Researcher: The binder covers a surface of a bacterial BrnT family toxin made of an N-terminal loop, a leucine-rich helix face and neighbouring charged loops.

The target is: MKRQSDFEWDSEKDKSNQKKHGVSFALAQLAFLDEHRVILEDLEHSRDEKRYYCLGRIADGIMTVRFTYRQDKIKIIGAGYWRKGKQIYERENKIHG

The starting antibody Fv is: VH: QVQLVQSGAEVKKPGASVKVSCKASGYTFTSYGINWMRQAPGQGLEWMGWIDPRDGETTYADKFQGRVTFTLDTSISTAYMELSRLRSDDTAVYYCARILNLYFGQIFLKWGQGTLVTVSS VL: DVVMTQSPLSLPVTLGQPASISCRSSQSLLNSDGLTYLHWYLQKPGQSPQLLIYLVSYRAWGVPDRFSGSGSGTDFTLKISRVEAEDVGVYYCMQSLQDPPTFGQGTKLEIK

How do they meet?

Modeller: The structures and outcomes here are all computed predictions, untested by experiment. Numbering runs sequentially along each chain, without an antibody scheme. Heavy-chain CDR-H3 follows target Ser5 to Trp9 and reaches target Leu33, while the light chain covers target Ala26, Leu30 and Leu33 on the helix. This design is the initial running best, and each mutant is made from and compared with the running best.

Researcher: What comes of heavy-chain R54K + D55L in CDR-H2, with light-chain Y54R in the framework?

Modeller: The mutant is inferior by the score. Heavy-chain Arg54 forms a salt bridge with target Asp6 and hydrogen-bonds to the target Asp72 backbone, whereas lysine only grazes both. Heavy-chain Leu55 replaces a hydrogen bond to target Gln4 with packing, and light-chain Arg54 loses target Leu30. A charge may suit that leucine patch poorly, but no change is isolated.

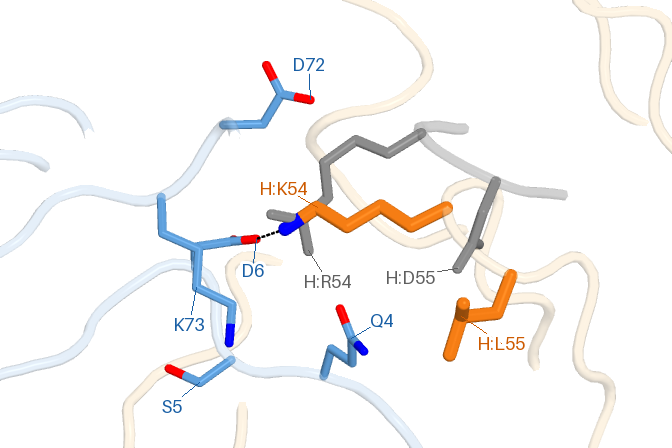
Heavy-chain R54K + D55L near target Gln4, Asp6 and Asp72, with old side chains gray, new ones orange and target residues blue. Here and below, any dashes link polar atoms that lie close in one sampled model; the text follows the consensus of the predictions, so the two can differ.

Researcher: And heavy-chain N101E + L109F in CDR-H3, with light-chain P101V in CDR-L3?

Modeller: By the score, it is far inferior. Heavy-chain Glu101 keeps the backbone bonds to target Asp6 and adds a salt bridge to target Arg3, which light-chain Val101 brushes. Heavy-chain Phe109 still meets target Leu33. However, contacts with target Glu8, Ala26 and the Asp72 backbone disappear elsewhere, suggesting that the combination disturbs the wider fit.

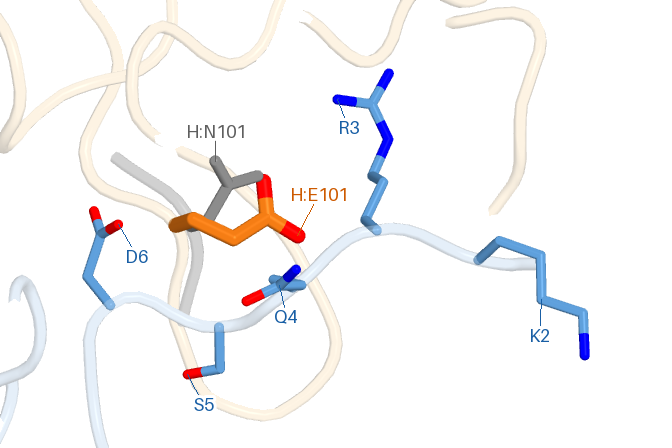
Heavy-chain N101E beside target Arg3, Ser5 and Asp6.

Researcher: How does heavy-chain S31I + G105Q fare, in CDR-H1 and CDR-H3?

Modeller: It is inferior by the score. Heavy-chain Ile31 loses serine's faint contact with target Asp6, while heavy-chain Gln105 gains a hydrogen bond to target Arg3. Other contacts form along the target's N-terminal loop, but hydrogen bonds to target Arg37 and Asp72 go, which may be a poor exchange.

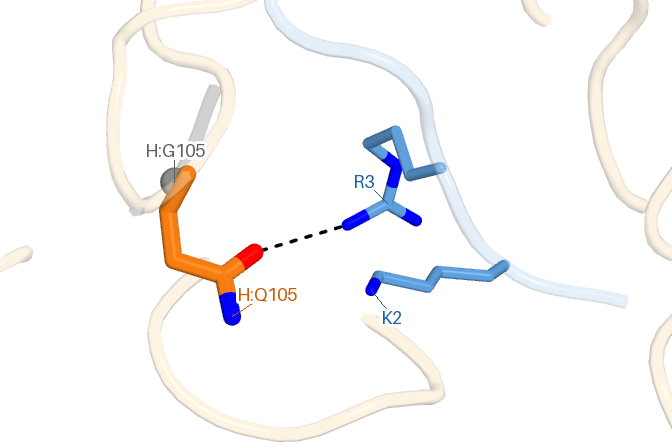
Heavy-chain G105Q beside target Lys2 and Arg3.

Researcher: What about heavy-chain Q106I alone, in CDR-H3?

Modeller: The score is about level. Isoleucine rests against target Arg3, where glutamine has no steady contact, and light-chain Trp61 picks up target Asp34. The extra packing brings no evident benefit.

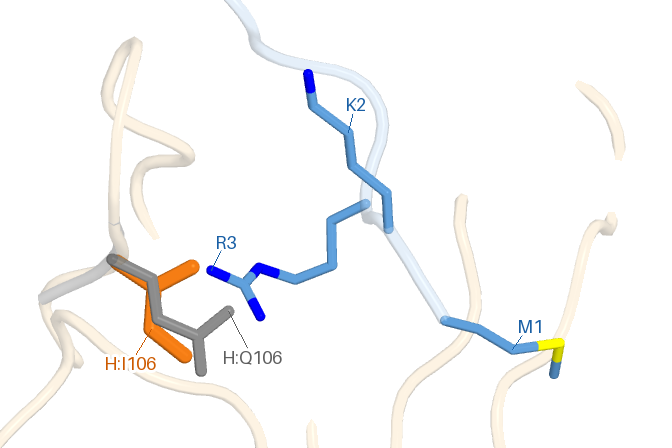
Heavy-chain Q106I near target Met1, Lys2 and Arg3.

Researcher: And heavy-chain D52E + G105L, with light-chain D99K in CDR-L3?

Modeller: That mutant is far inferior by the score. In the running best, heavy-chain Asp52 hydrogen-bonds to target Gln4, heavy-chain Gly105 has no steady partner, and light-chain Asp99 skims target Met1 and Lys2. The mutant cannot be placed reliably, so its contacts are unknown. Repulsion between the new lysine and the target's basic N-terminus is one possibility.

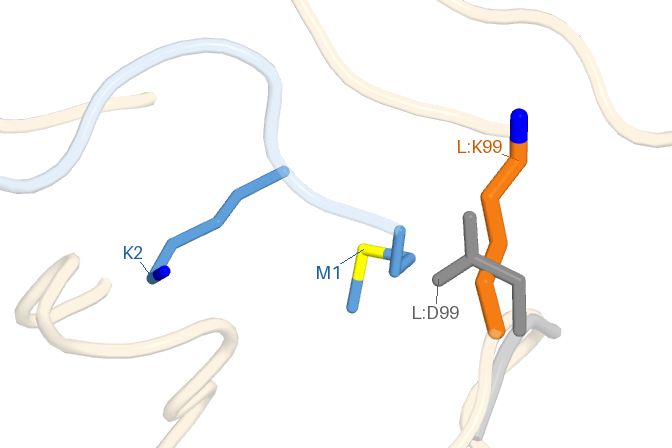
Light-chain D99K, overlaid on the earlier design's pose, near target Met1 and Lys2.

Researcher: What happens with heavy-chain T59W + N101S + I107W, across CDR-H2 and CDR-H3?

Modeller: It too is far inferior by the score, with no dependable binding geometry. Beforehand, heavy-chain Thr59 grazes target Met1, heavy-chain Asn101 bonds through its backbone to target Asp6, and heavy-chain Ile107 sits against target Leu33. The tryptophans may be too bulky, though the cause is unresolved.

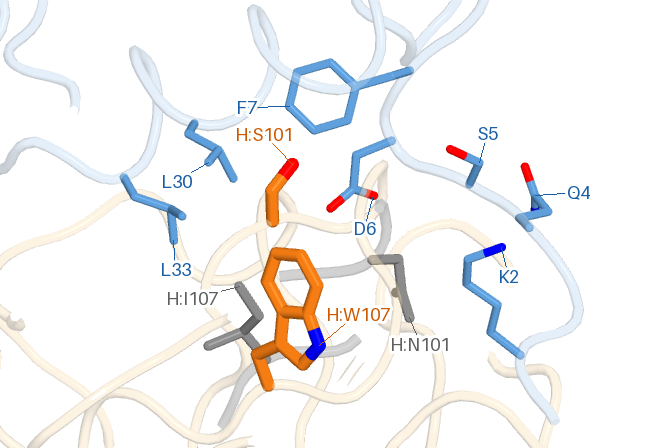
Heavy-chain N101S + I107W, overlaid on the earlier design's pose, near target Ser5, Asp6 and Leu33.

Researcher: How about heavy-chain Y103N + L109I, both in CDR-H3?

Modeller: It roughly ties with the running best. Heavy-chain Asn103 keeps the backbone bonds and the contact with target Trp9, loses target Glu8, and adds a hydrogen bond to target Ser5. Heavy-chain Ile109 still covers target Leu33. Elsewhere, light-chain Arg59 pairs with target Asp60 while light-chain Tyr58 leaves target Leu30, so gains and losses may cancel.

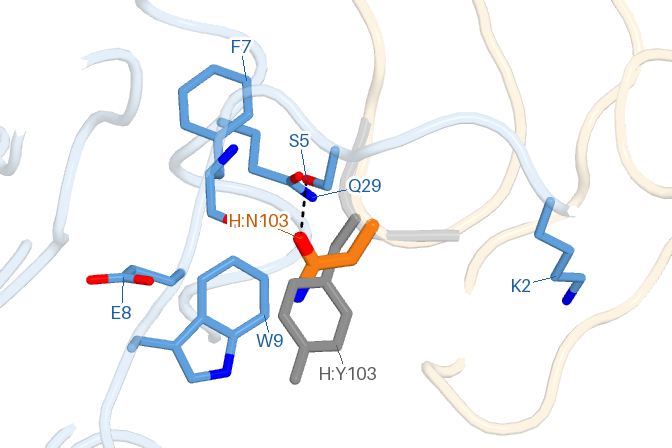
Heavy-chain Y103N among target Ser5, Glu8, Trp9 and Gln29.

Researcher: What does heavy-chain D55A do?

Modeller: The score hardly moves. Alanine gives up aspartate's hydrogen bond to target Gln4, so that bond appears dispensable, perhaps because water can replace it. The starting design remains the running best.

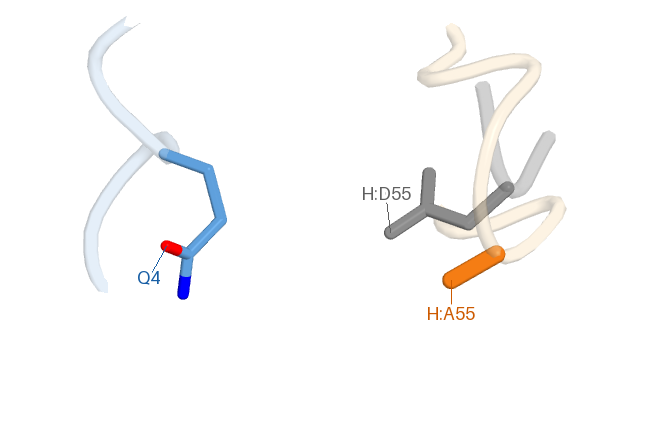
Heavy-chain D55A beside target Gln4.

Researcher: And heavy-chain L100R, in CDR-H3?

Modeller: This mutant is superior by the score and becomes the running best. Arginine retains leucine's packing against target Phe7 and Leu33 and adds packing and a salt bridge with target Asp6. Heavy-chain Arg98 also gains a salt bridge to target Glu35. Arginine's hydrocarbon stem probably stands in for leucine while its tip reaches the acid, apparently outweighing the like charge of nearby target Arg37.

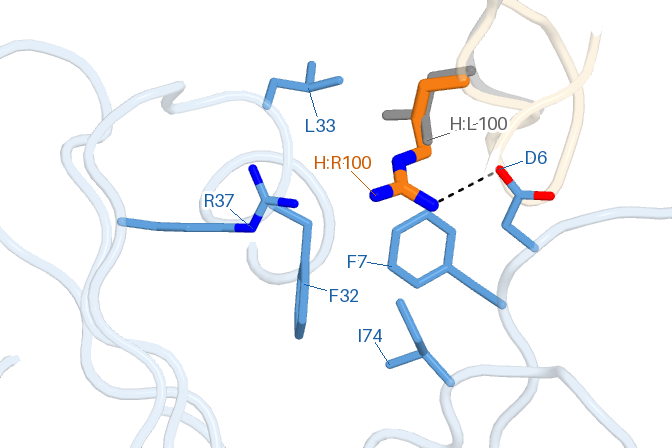
Heavy-chain L100R among target Asp6, Phe7, Leu33 and Arg37.

Researcher: With that carried forward, how does heavy-chain D52N + N101V + Y103V compare?

Modeller: They are about even by the score. Heavy-chain Asn52 only brushes target Gln4, as the aspartate now does. Heavy-chain Val101 preserves the backbone bonds to target Asp6, and heavy-chain Val103 lies against target Phe7 and Trp9. Lost hydrogen bonds to target Ser5 and Asp72 may offset the new packing.

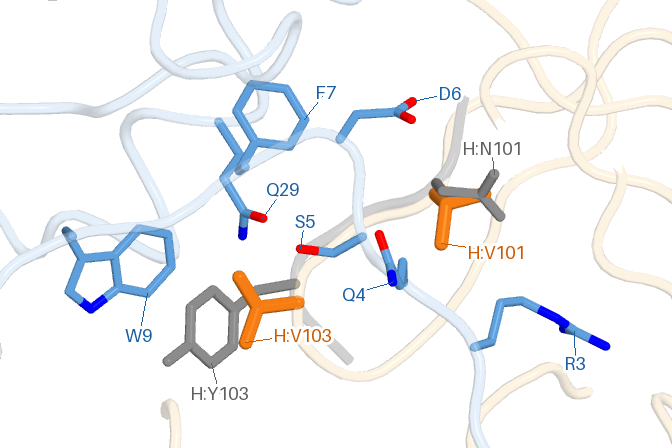
Heavy-chain N101V + Y103V along target Ser5, Asp6, Phe7 and Trp9.

Researcher: And heavy-chain Y103V by itself?

Modeller: Essentially level, so it is not kept. Valine trades target Glu8 for Phe7 and touches target Ser5 without the former backbone bond. Packing against target Trp9 and the backbone bond to target Gln29 persist, suggesting that an aromatic ring is unnecessary here.

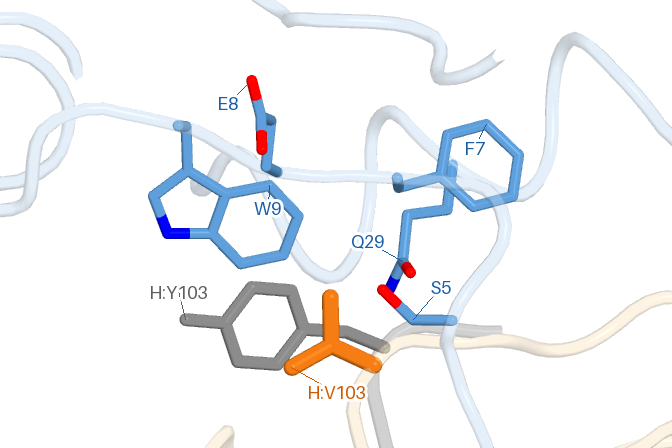
Heavy-chain Y103V near target Phe7, Trp9 and Gln29.

Researcher: What of heavy-chain N101V + F108I, both in CDR-H3?

Modeller: By the score it is superior, and both changes enter the running best. Heavy-chain Val101 keeps the backbone bonds, while its packing shifts from target Arg3 and Ser5 to Ser5 and Asp6. Heavy-chain Leu102 gains target Phe7. Heavy-chain position 108 has no steady target contact before or after. Beta-branched valine may favor an extended backbone that pairs with the target, but the credit belongs to the two changes together.

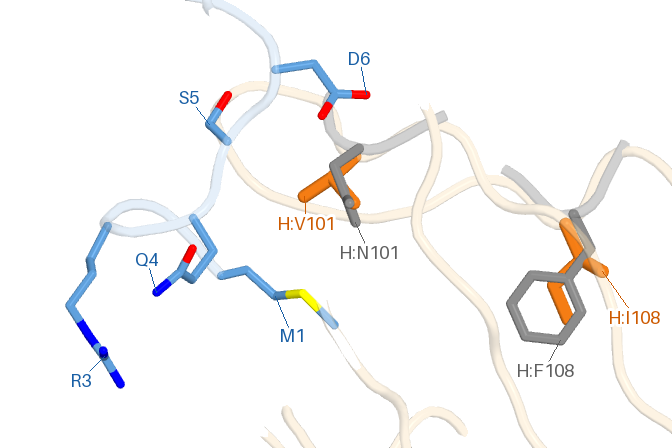
Heavy-chain N101V + F108I with target Arg3, Ser5 and Asp6.

Researcher: How does heavy-chain Y103V + F104A do with light-chain S57P, in CDR-L2?

Modeller: It is superior by the score, and all three changes carry forward. Heavy-chain Val103 again meets target Phe7 and Trp9, while backbone bonds to target Ser5 go. Heavy-chain Ala104 drops a marginal contact with target Lys2, and light-chain position 57 has no steady contact either way. Since Y103V alone is neutral on the earlier background, the other changes or the combination may matter, perhaps through loop shape. The contacts do not explain the gain.

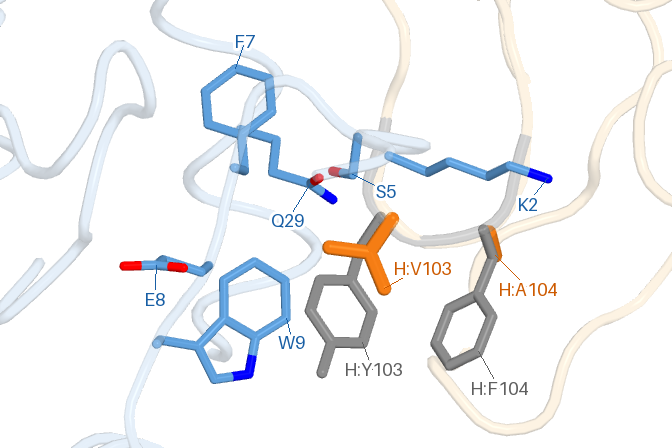
Heavy-chain Y103V + F104A near target Lys2, Phe7 and Trp9.

Researcher: What about the reversions heavy-chain V101N + V103Y + I108F?

Modeller: The result is inferior by the score. Heavy-chain Asn101 regains target Arg3, heavy-chain Tyr103 lacks valine's contact with target Phe7, and heavy-chain Phe108 has no steady partner. The backbone bonds survive, so the difference may lie in packing or loop shape, shared in unknown proportions among the changes.

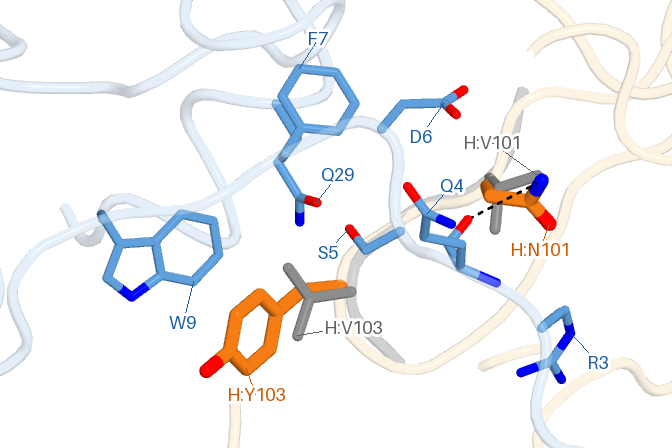
Heavy-chain V101N + V103Y along target Arg3, Asp6, Phe7 and Trp9.

Researcher: And heavy-chain D55G + R98N, with light-chain L35P in CDR-L1?

Modeller: This one is far inferior by the score. Heavy-chain Asn98 loses the salt bridge to target Glu35, whereas heavy-chain Gly55 gives up only a glancing contact with target Arg3. Light-chain Pro35 still meets target Ala26, but light-chain Asp33 no longer does, and heavy-chain Arg100 loses its packing against target Asp6. The missing charge pair and a proline-distorted loop are both plausible causes.

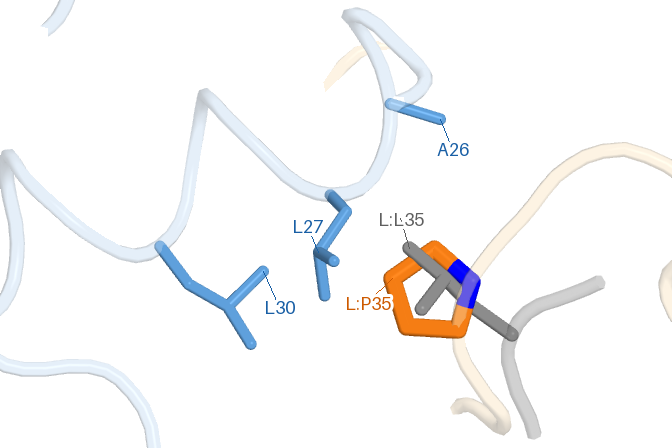
Light-chain L35P beside target Ala26, Leu27 and Leu30.

Researcher: What does heavy-chain R54Y give?

Modeller: A score on a par with the running best, which stays. Tyrosine lies against target Asp72 but lacks arginine's hydrogen bond there and its salt bridge to target Asp6. That bridge may be expendable because heavy-chain Arg100 also pairs with the same acid.

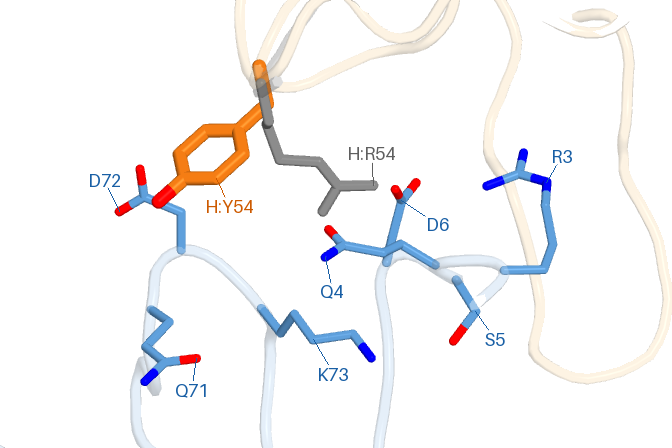
Heavy-chain R54Y near target Asp6 and Asp72.

Researcher: How about heavy-chain E57D, in CDR-H2, with light-chain Y54H?

Modeller: The score is much the same, and neither is kept. Neither acid at heavy-chain position 57 steadily contacts the target. Light-chain His54 holds target Leu33 but loses Leu30, while other light-chain residues pick up target Leu27 and Met1. A smaller ring seems tolerable here.

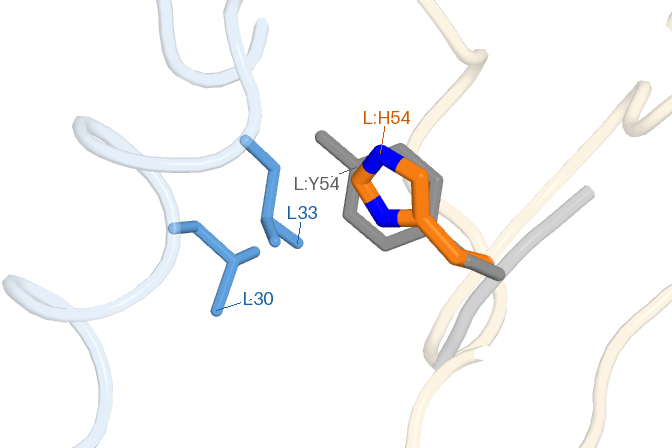
Light-chain Y54H beside target Leu30 and Leu33.

Researcher: And heavy-chain R100L?

Modeller: Restoring leucine is inferior by the score. It still nestles against target Asp6, Phe7 and Leu33, but the salt bridge to target Asp6 goes, as does the one between heavy-chain Arg98 and target Glu35. A new bridge from light-chain Asp99 to target Arg3 does not make up the difference. This suggests that arginine contributes through charge as well as packing.

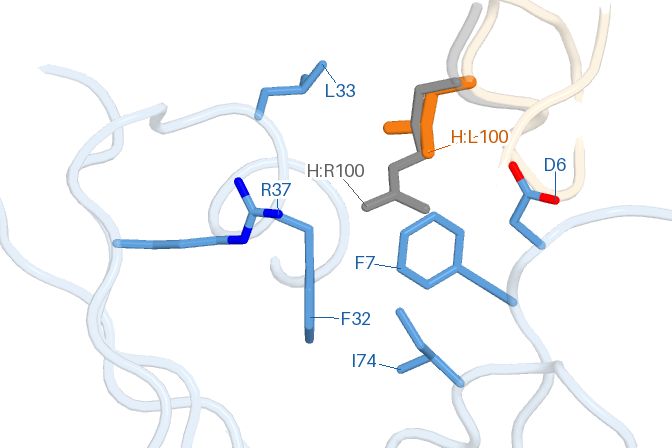
Heavy-chain R100L among target Asp6, Phe7, Leu33 and Arg37.

Researcher: Which design is best overall?

Modeller: The one carrying heavy-chain L100R + N101V + Y103V + F104A + F108I and light-chain S57P. It is far superior to the start by the score, and its interface is predicted with confidence.

Its sequence is: VH: QVQLVQSGAEVKKPGASVKVSCKASGYTFTSYGINWMRQAPGQGLEWMGWIDPRDGETTYADKFQGRVTFTLDTSISTAYMELSRLRSDDTAVYYCARIRVLVAGQIILKWGQGTLVTVSS VL: DVVMTQSPLSLPVTLGQPASISCRSSQSLLNSDGLTYLHWYLQKPGQSPQLLIYLVPYRAWGVPDRFSGSGSGTDFTLKISRVEAEDVGVYYCMQSLQDPPTFGQGTKLEIK

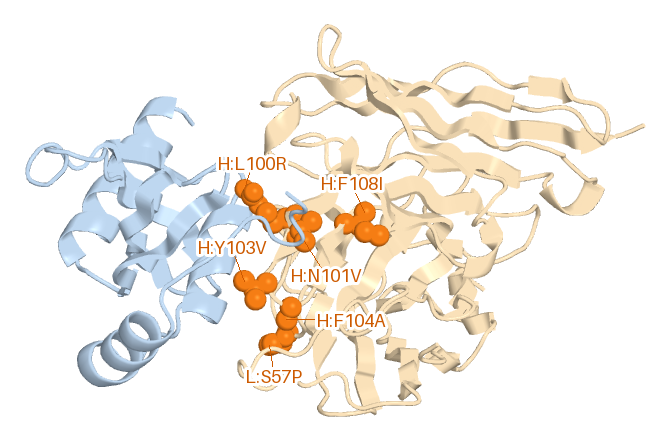
The whole final complex, with the target pale blue, the binder pale orange and side chains that differ from the start as orange spheres.

Researcher: What does this target want from a binder?

Modeller: The predictions favor a CDR-H3 that combines hydrophobic packing with salt bridges to the target's acids. The clearest case is heavy-chain Arg100, which covers target Phe7 and Leu33 while pairing with target Asp6. Heavy-chain Arg98 opposite target Glu35 has less direct support.

At heavy-chain positions 101 to 103, they favor valine, leucine and valine, with backbone bonds to target Asp6 and Gln29 and packing against target Phe7 and Trp9. The valines come out ahead only alongside changes at positions with little target contact. Heavy-chain Ile107 and light-chain Leu35, Tyr54, Leu55 and Tyr58 give the target helix an aliphatic and aromatic cover. Heavy-chain Tyr32 and light-chain Trp61 meet target Arg37 and His36, respectively.

There is latitude for tyrosine at heavy-chain position 54 and alanine at 55, and extra contacts with target Arg3 bring no evident reward. The predictions disfavor trading heavy-chain Arg100 for leucine. More tentatively, since these changes come in groups, they argue against an acid at heavy-chain position 101, bulky rings at heavy-chain positions 107 and 109, positive charges at light-chain positions 54 and 99, and proline at light-chain position 35.